User: The target is an IS200/IS605 family transposase from Bacteroidota: MPNTYTQIYLHFVFAVKYREAVIKPEWEDRLHRYITGIVQGNGHKLLAVNSASDHTHLLVGFDTRQTIADLMRLVKGDSAEFVNKEKLTIGKFQWQEGYGAFSHSRS

The starting minibinder is: DDVEFVFDDFDAFNFTPEQMREFFATLKPLLEQLKEQGLSPELKESLKAYIRYFLRRFEKFRDRYGGPYDAFDDYYRKFFR

Backbone model:
């Protein structure tokens, strides 16, 4: 219990592989709802999500019981699997390896 | 008050000026959504720091592609005043 008193806010950005502009308005909301489910199902609070045609932003109230790397592996892996399973793109959908994760610390 | 980019190299994203424009266009609705939910002072400062980091990194595009940069910088200043 004491280890959960601090609320950490993390900003994430990750891009489609090759910077392909394939995220379309027609299915963007489905992607966001799926990502929301992953983030909140892992005990975090998704505060905001939005996408351009080639990248996605997340703002997360982060629960320190999971590592940043584990959360991003699940979000990127499972959402790419969702996009491919539902055939939302022509050809295989992949996120670019890596991500931006950004925090603001206070002293 | 420190701002940290916890992972990854910004330059690895290979943003073009058009992708900068889309980045800003994507952030604007996200900020409006968060404002409607209510911005605690802590969250507001976190957002301000996050966006300032990207404004600084995208300044390299301002000299040749400054319209979208300046438009978003103006919006940012109004949003966080």
């Amino acid at each position: 219990m004491p280890n959960t008193y601090t609320q950490i806010y993390l900003h994430f950005v990750f891009a489609v592989k090759y910077r392909e502009a394939v995220i379309k308005p027609e299915w963007e909301d489905r992607l966001h709802r799926y990502i929301t489910g992953i983030v909140q199902g892992n005990g975090h609070k998704l505060l905001a999500v939005n996408s351009a045609s080639d990248h996605t932003h997340l703002l997360v109230g982060f629960d320190t019981r999971q590592t940043i790397a584990d959360l991003m592996r699940l979000v990127k892996g499972d959402s790419a699997e969702f996009v491919n399973k539902e055939k939302l793109t022509i050809g295989k959908f992949q996120w670019q390896e890596g991500y931006g994760a950004f925090s603001h610390s206070r002293s | 008050d420190d701002v940290e980019f916890v992972f990854d190299d910004f330059d690895a994203f290979n943003f073009t000026p058009e992708q900068m424009r889309e980045f800003f266009a994507t952030l604007k609705p996200l900020l409006e959504q968060l404002k409607e939910q209510g911005l605690s002072p802590e969250l507001k400062e976190s957002l301000k720091a996050y966006i300032r980091y990207f404004l600084r990194r995208f300044e390299k595009f301002r000299d040749r592609y400054g319209g979208p940069y300046d438009a978003f910088d103006d919006y940012y200043r109004k949003f966080f005043r």

Model: All structures and binding effects discussed here come from computation, not from measurement.

User: What happens with the binder replacements F23L and Y50L? F23 rests against the target's H55 and H57, while Y50 touches its H11 and F102 and hydrogen-bonds to H57.

Model: The calculation strongly disfavors this mutant, so the starting design remains the reference, the best so far. No reliable bound structure emerges. Losing both aromatic rings may leave the target's histidines poorly covered, though the two effects cannot be separated.

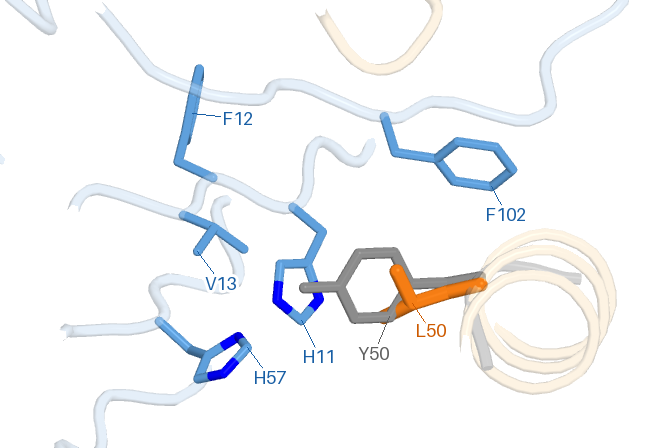
Y50L near the target's H11, H57 and F102, with the old side chain gray, the new one orange and target residues blue. Throughout, dashed lines are the polar contacts of just the one model drawn; the text counts only contacts that most of the models share.

User: And D8M with Y53A? D8, in a loop, touches the target's G98 and hydrogen-bonds to the Y99 backbone; Y53 leans on the target's F102.

Model: Predicted binding is greatly reduced, and the model cannot place the binder with confidence. Methionine gives up aspartate's polar group and alanine removes a ring from F102; either could be responsible.

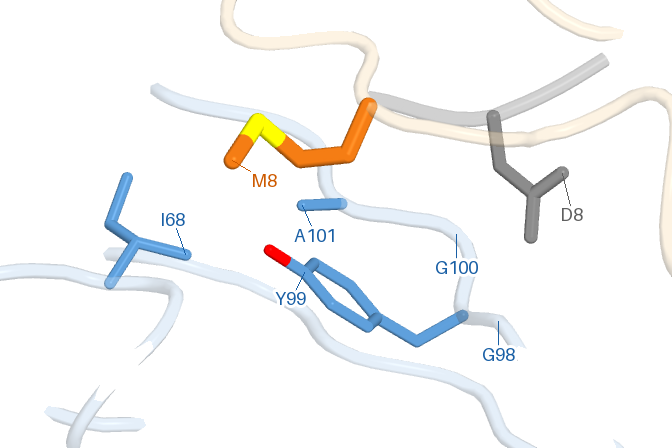
D8M with the target's G98, Y99 and G100.

User: What about F13L and P29L? The binder's F13 sits among the target's V13, F14, A15, Y99 and G100, and P29 grazes the target's N50.

Model: Predicted binding is essentially unchanged, and the reference stays. L13 keeps V13 and a backbone hydrogen bond to the target's R19, while L29 still only grazes N50. The binder's F15 newly reaches V13 and H55, perhaps compensating for the smaller side chain.

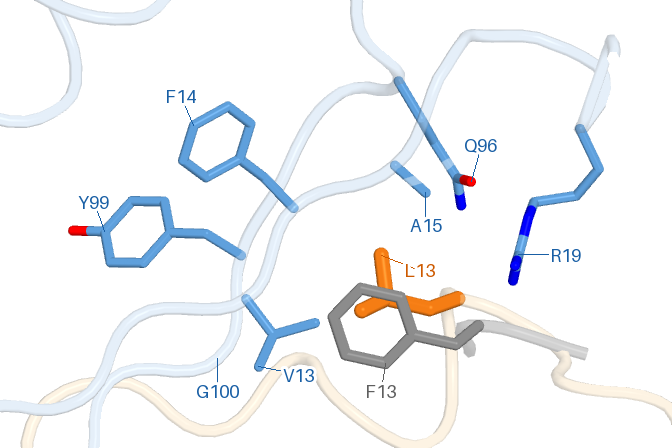
F13L among the target's V13, F14, A15 and Y99.

User: How do Q19V and Y50K fare? Q19 touches the target's R19 and hydrogen-bonds to its D54; Y50 meets its H11, H57 and F102.

Model: This mutant is far less likely to bind, by the model, and has no dependable pose. Valine's side chain cannot hydrogen-bond, and lysine probably brings charge to a patch better suited to hydrophobic groups.

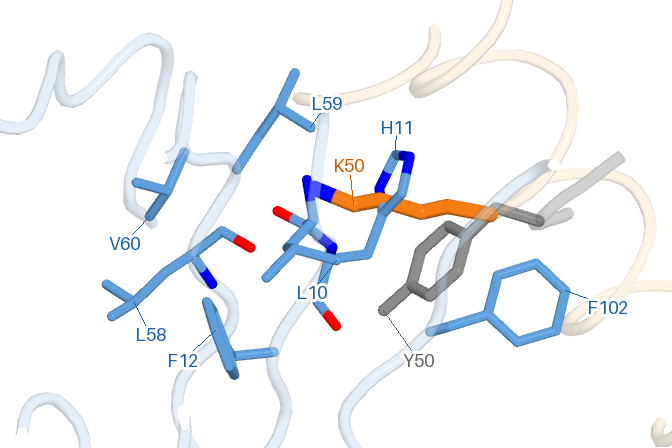
Y50K laid onto the earlier design's pose, with the target's H11, L59 and F102.

User: What of D2N and L30F? D2 pairs through its backbone with the target's S105, and L30 lies against the target's A48 and N50.

Model: The mutant underperforms in silico. N2 keeps the backbone bond, and F30 reaches further, to target residues including H11, H57 and L59. However, the binder's F5 and F13 lose the target's G100, and its F7 loses I68. The larger ring may shift the binder, so broader local contact need not help.

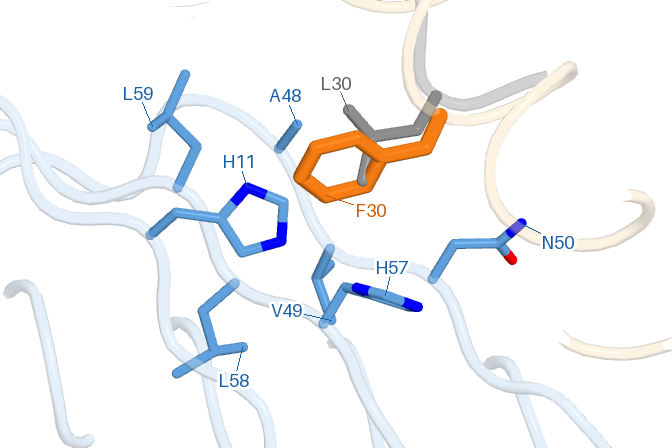
L30F beside the target's H11, A48, N50, H57 and L59.

User: Suppose the replacements are F7L and L27E. F7 touches the target's I68, Y99 and A101 and pairs with the A101 backbone; L27 covers the target's H57.

Model: The calculation disfavors the pair and leaves the bound arrangement uncertain. Leucine could keep the backbone pairing but offers less surface, and glutamate may be costly to bury against H57.

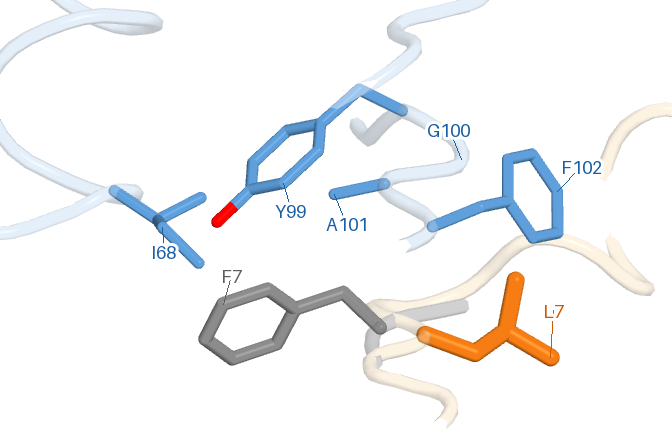
F7L near the target's I68, Y99 and A101.

User: And E22D with F23P? E22 hydrogen-bonds to the target's S53, close to the like-charged D54, and F23 contacts the target's H55 and H57.

Model: Predicted binding is sharply reduced, with no trustworthy complex. Proline removes the ring and lacks the backbone NH that a helix needs, so it plausibly distorts the first helix. The shorter aspartate may contribute too.

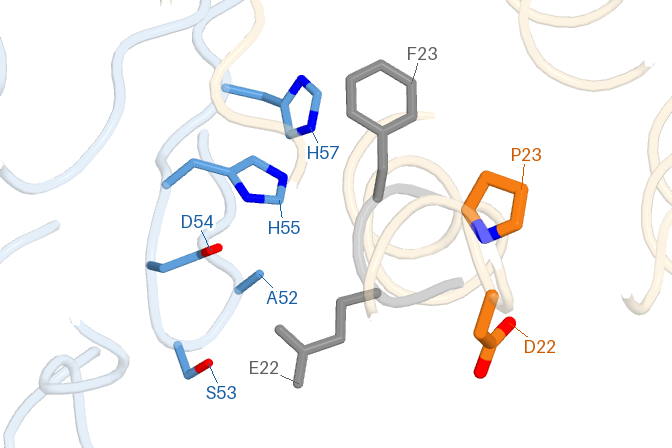
F23P and E22D laid onto the earlier design's pose, by the target's S53, D54, H55 and H57.

User: What do T26S and Y50I do? T26 touches the target's N50, S51 and H57, with a backbone hydrogen bond to N50. Y50 touches the target's H11 and F102 and hydrogen-bonds to H57.

Model: The calculation strongly favors this mutant, which becomes the reference. S26 keeps the N50 bond, touches the target's A52 and takes over hydrogen bonding to H57. I50 fits against H11, F102 and S103, and the binder's E4 gains a hydrogen bond to the target's S105. The smaller residues may let the helices settle better, though neither earns the credit alone. Leucine at 50 came with F23L, so the earlier result does not show that only isoleucine fits.

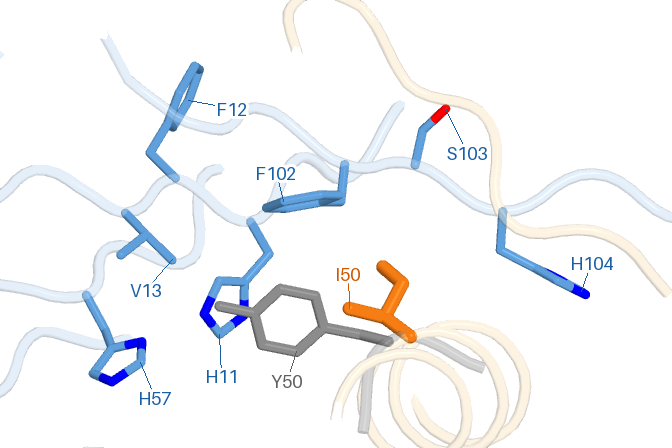
Y50I with the target's H11, H57, F102 and S103.

User: From that reference, what about F13M and L43K? F13 now touches the target's V13, A15 and Y99, and L43 its Y9, L47 and L59.

Model: The mutant is less likely to bind, by the model. M13 preserves those contacts, whereas K43 keeps only Y9. Since leucine at 13 also appeared tolerable, the likelier cause is a charged side chain withdrawing from the target's leucines.

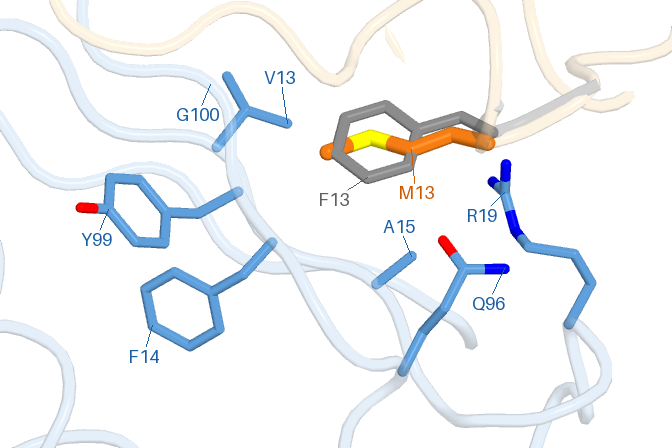
F13M beside the target's V13, A15, R19 and Y99.

User: How about D1S and L34T? D1 touches the target's H104 and makes a backbone hydrogen bond to S107; L34 rests on the target's L47, A48 and L59.

Model: The mutant performs about equally in silico, so the reference stands. S1 only brushes H104, and T34 retains just L59. Apparently neither original side chain is essential.

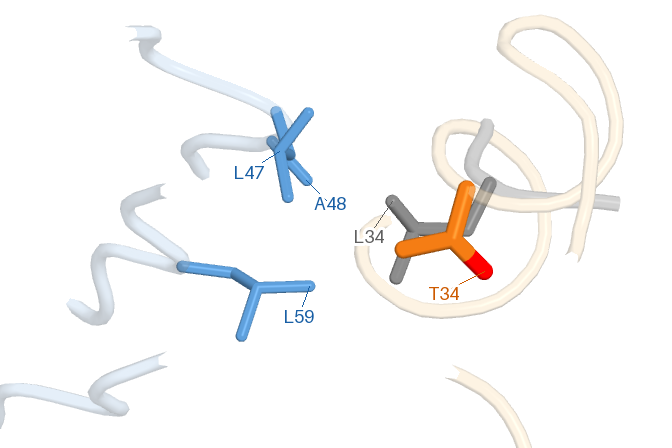
L34T facing the target's L47, A48 and L59.

User: And E22F with E45D? E22 hydrogen-bonds to the target's S53, while E45 touches its H104 and forms a salt bridge with R106.

Model: Predicted binding is reduced. F22 makes little contact and cannot supply the S53 bond, and the binder's Q19 loses its bond to the target's D54. D45 keeps the salt bridge but leaves H104. This polar loop of the target probably offers an aromatic ring little, though shortening residue 45 may also matter.

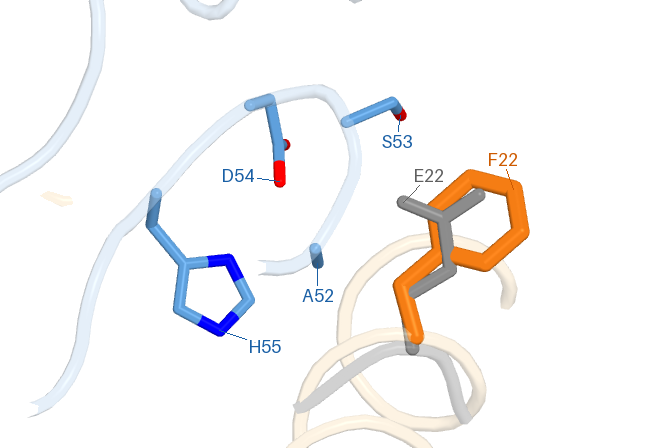
E22F near the target's A52, S53, D54 and H55.

User: What about L27Q and E45S? L27 lies on the target's H57, and E45 engages its H104 and R106.

Model: The mutant underperforms badly in silico. Q27 hydrogen-bonds to H57, but S45 loses the salt bridge and scarcely reaches H104. The new bond evidently does not make up for the lost hydrophobic cover, the lost charge pair, or both.

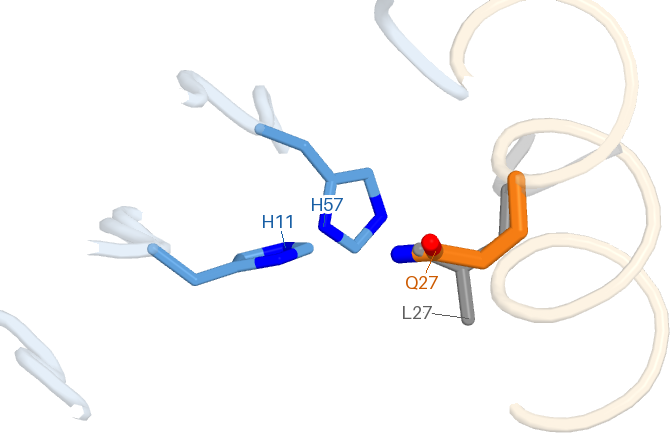
L27Q with the target's H11 and H57.

User: How do I50E and F54H turn out? Both original residues contact the target's H11 and F102, and I50 also meets its S103.

Model: The calculation heavily disfavors them and finds no convincing pose. Burying a carboxylate and a more polar ring here probably costs favorable interactions with water. That agrees with the result for lysine at 50.

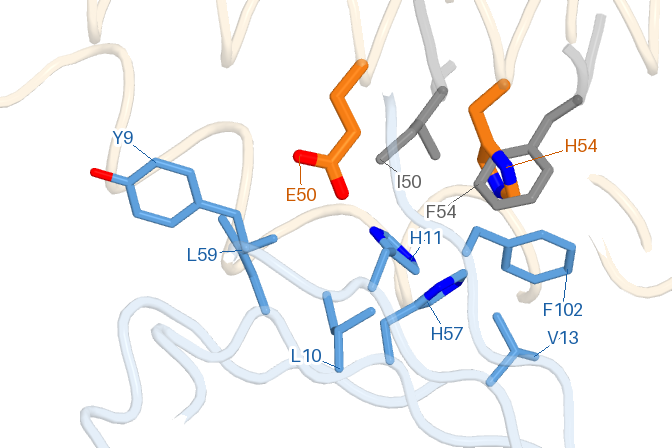
I50E and F54H laid onto the earlier design's pose, near the target's H11, H57 and F102.

User: What happens with D8N and L34A? D8 now only skims the target's Y99 and F102, while L34 touches its L47, A48 and L59.

Model: Predicted binding is improved, and this mutant becomes the reference. N8 settles against F102, while A34 makes only faint contact. The binder's L30 regains the target's N50, and its Q37 now lies against L47. A neutral but still polar residue may suit F102, and alanine may let the helix sit closer, but their contributions are not isolated.

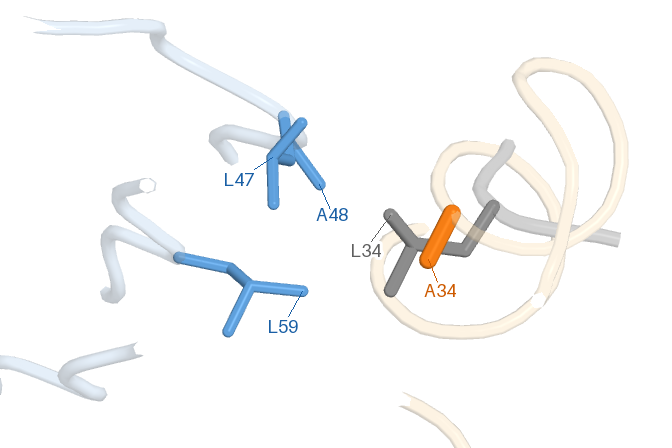
L34A facing the target's L47, A48 and L59.

User: On this reference, what do L27F and E45F do? L27 touches the target's H57, and E45 its H104.

Model: The mutant is much less likely to bind, by the model. F27 adds the target's H11 and F45 adds R106, yet the binder's F7, F13 and L43 lose the target's G98, Y99 and L59, respectively. The bulky rings may push the binder out of its fit.

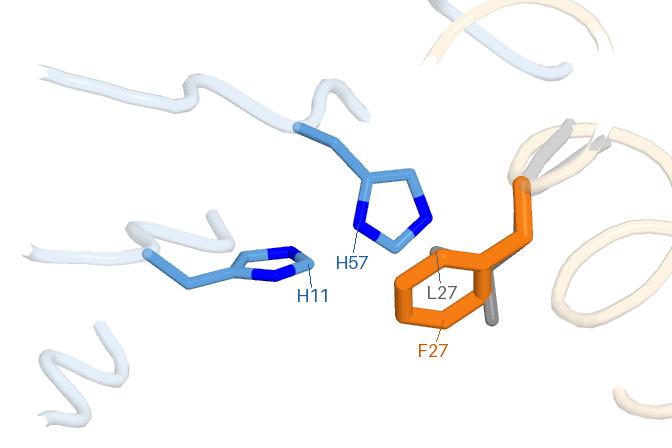
L27F against the target's H11 and H57.

User: And N14Q with F23L? N14 is barely in reach of the target's R19, while F23 now spans its V13, H55 and H57.

Model: Predicted binding is reduced by a wide margin. L23 keeps only H57. Q14 makes a backbone hydrogen bond to R19, but the binder's F13 loses its own, along with the target's V13 and Y99. Every mutant lacking F23 so far fares very poorly, suggesting that its ring matters, although the loop change could contribute here.

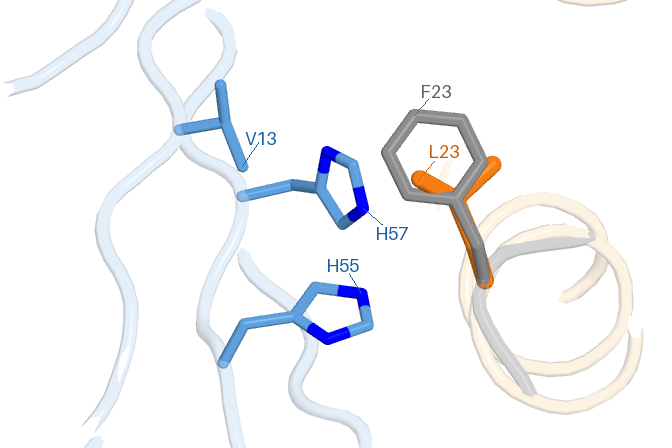
F23L with the target's V13, H55 and H57.

User: What about E22R and Q33K? E22 bonds to the target's S53 beside the like-charged D54. Q33 touches the target's A48 and hydrogen-bonds to the V49 backbone.

Model: The calculation has no real preference, and the reference is kept. R22 forms a salt bridge with D54, and K33 keeps the V49 bond and adds one to the target's N50. Those gains may be offset by the binder's F13 losing the target's V13, R19 and Y99.

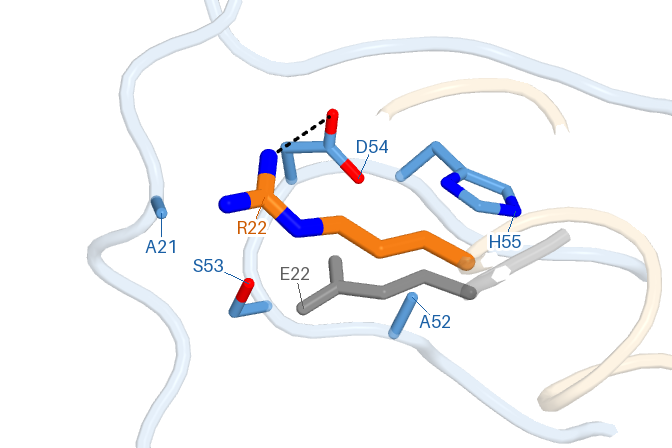
E22R beside the target's S53, D54 and H55.

User: How do Q19E and F54L fare? Q19 hydrogen-bonds to the target's D54, and F54 contacts its H11 and F102.

Model: The mutant underperforms greatly in silico. E19 forms a salt bridge with the target's R19 but brings negative charge close to D54. L54 loses H11, and the binder's F7 loses its backbone pairing with the target's A101. Repulsion, the missing ring or both could explain the result.

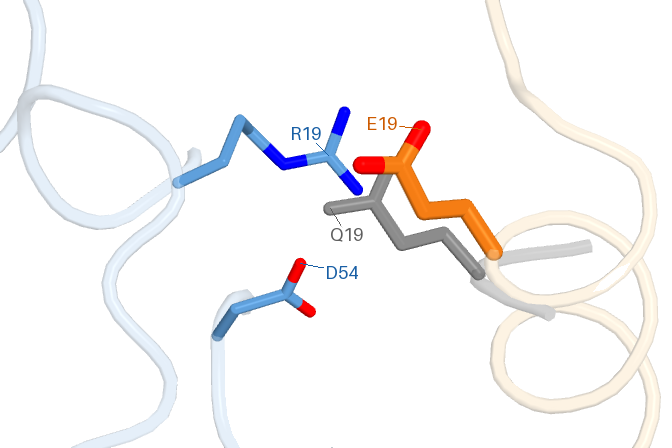
Q19E with the target's R19 and D54.

User: Which design is best overall?

Model: The one carrying T26S, Y50I, D8N and L34A. It has a confidently modelled interface and is strongly favored over the start by the calculation: DDVEFVFNDFDAFNFTPEQMREFFASLKPLLEQAKEQGLSPELKESLKAIIRYFLRRFEKFRDRYGGPYDAFDDYYRKFFR

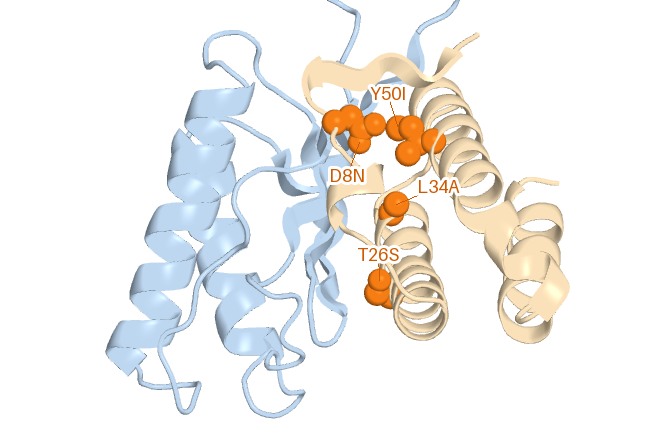
The whole final complex, with the target pale blue, the binder pale orange and side chains that differ from the start as orange spheres.

User: What does this target want from a binder?

Model: The predictions favor a strand whose backbone, at binder positions 2, 4, 6 and 7, pairs with the target's S105, S103 and A101, alongside helices that cover the target's sheet. On the binder, they favor aromatic F23 over the target's H55 and H57, and I50, Y53 and F54 around its F102. Medium-sized hydrophobic residues suit 27, 30 and 43, and position 13 appears to accept a smaller one than phenylalanine.

The preferred design also has a small hydrogen-bonding serine at 26, alanine at 34, neutral amides at 8 and 19, and glutamate at 45. Position 22 seems to suit a long polar side chain of either charge.

Because the replacements come in pairs, these preferences are inferences. The predictions argue against charge at 27, 43 and 50, proline at 23, removing the rings at 23 and 54, and adding rings at 22, 27, 30 or 45. A new contact seems of little value when it disturbs the fit elsewhere.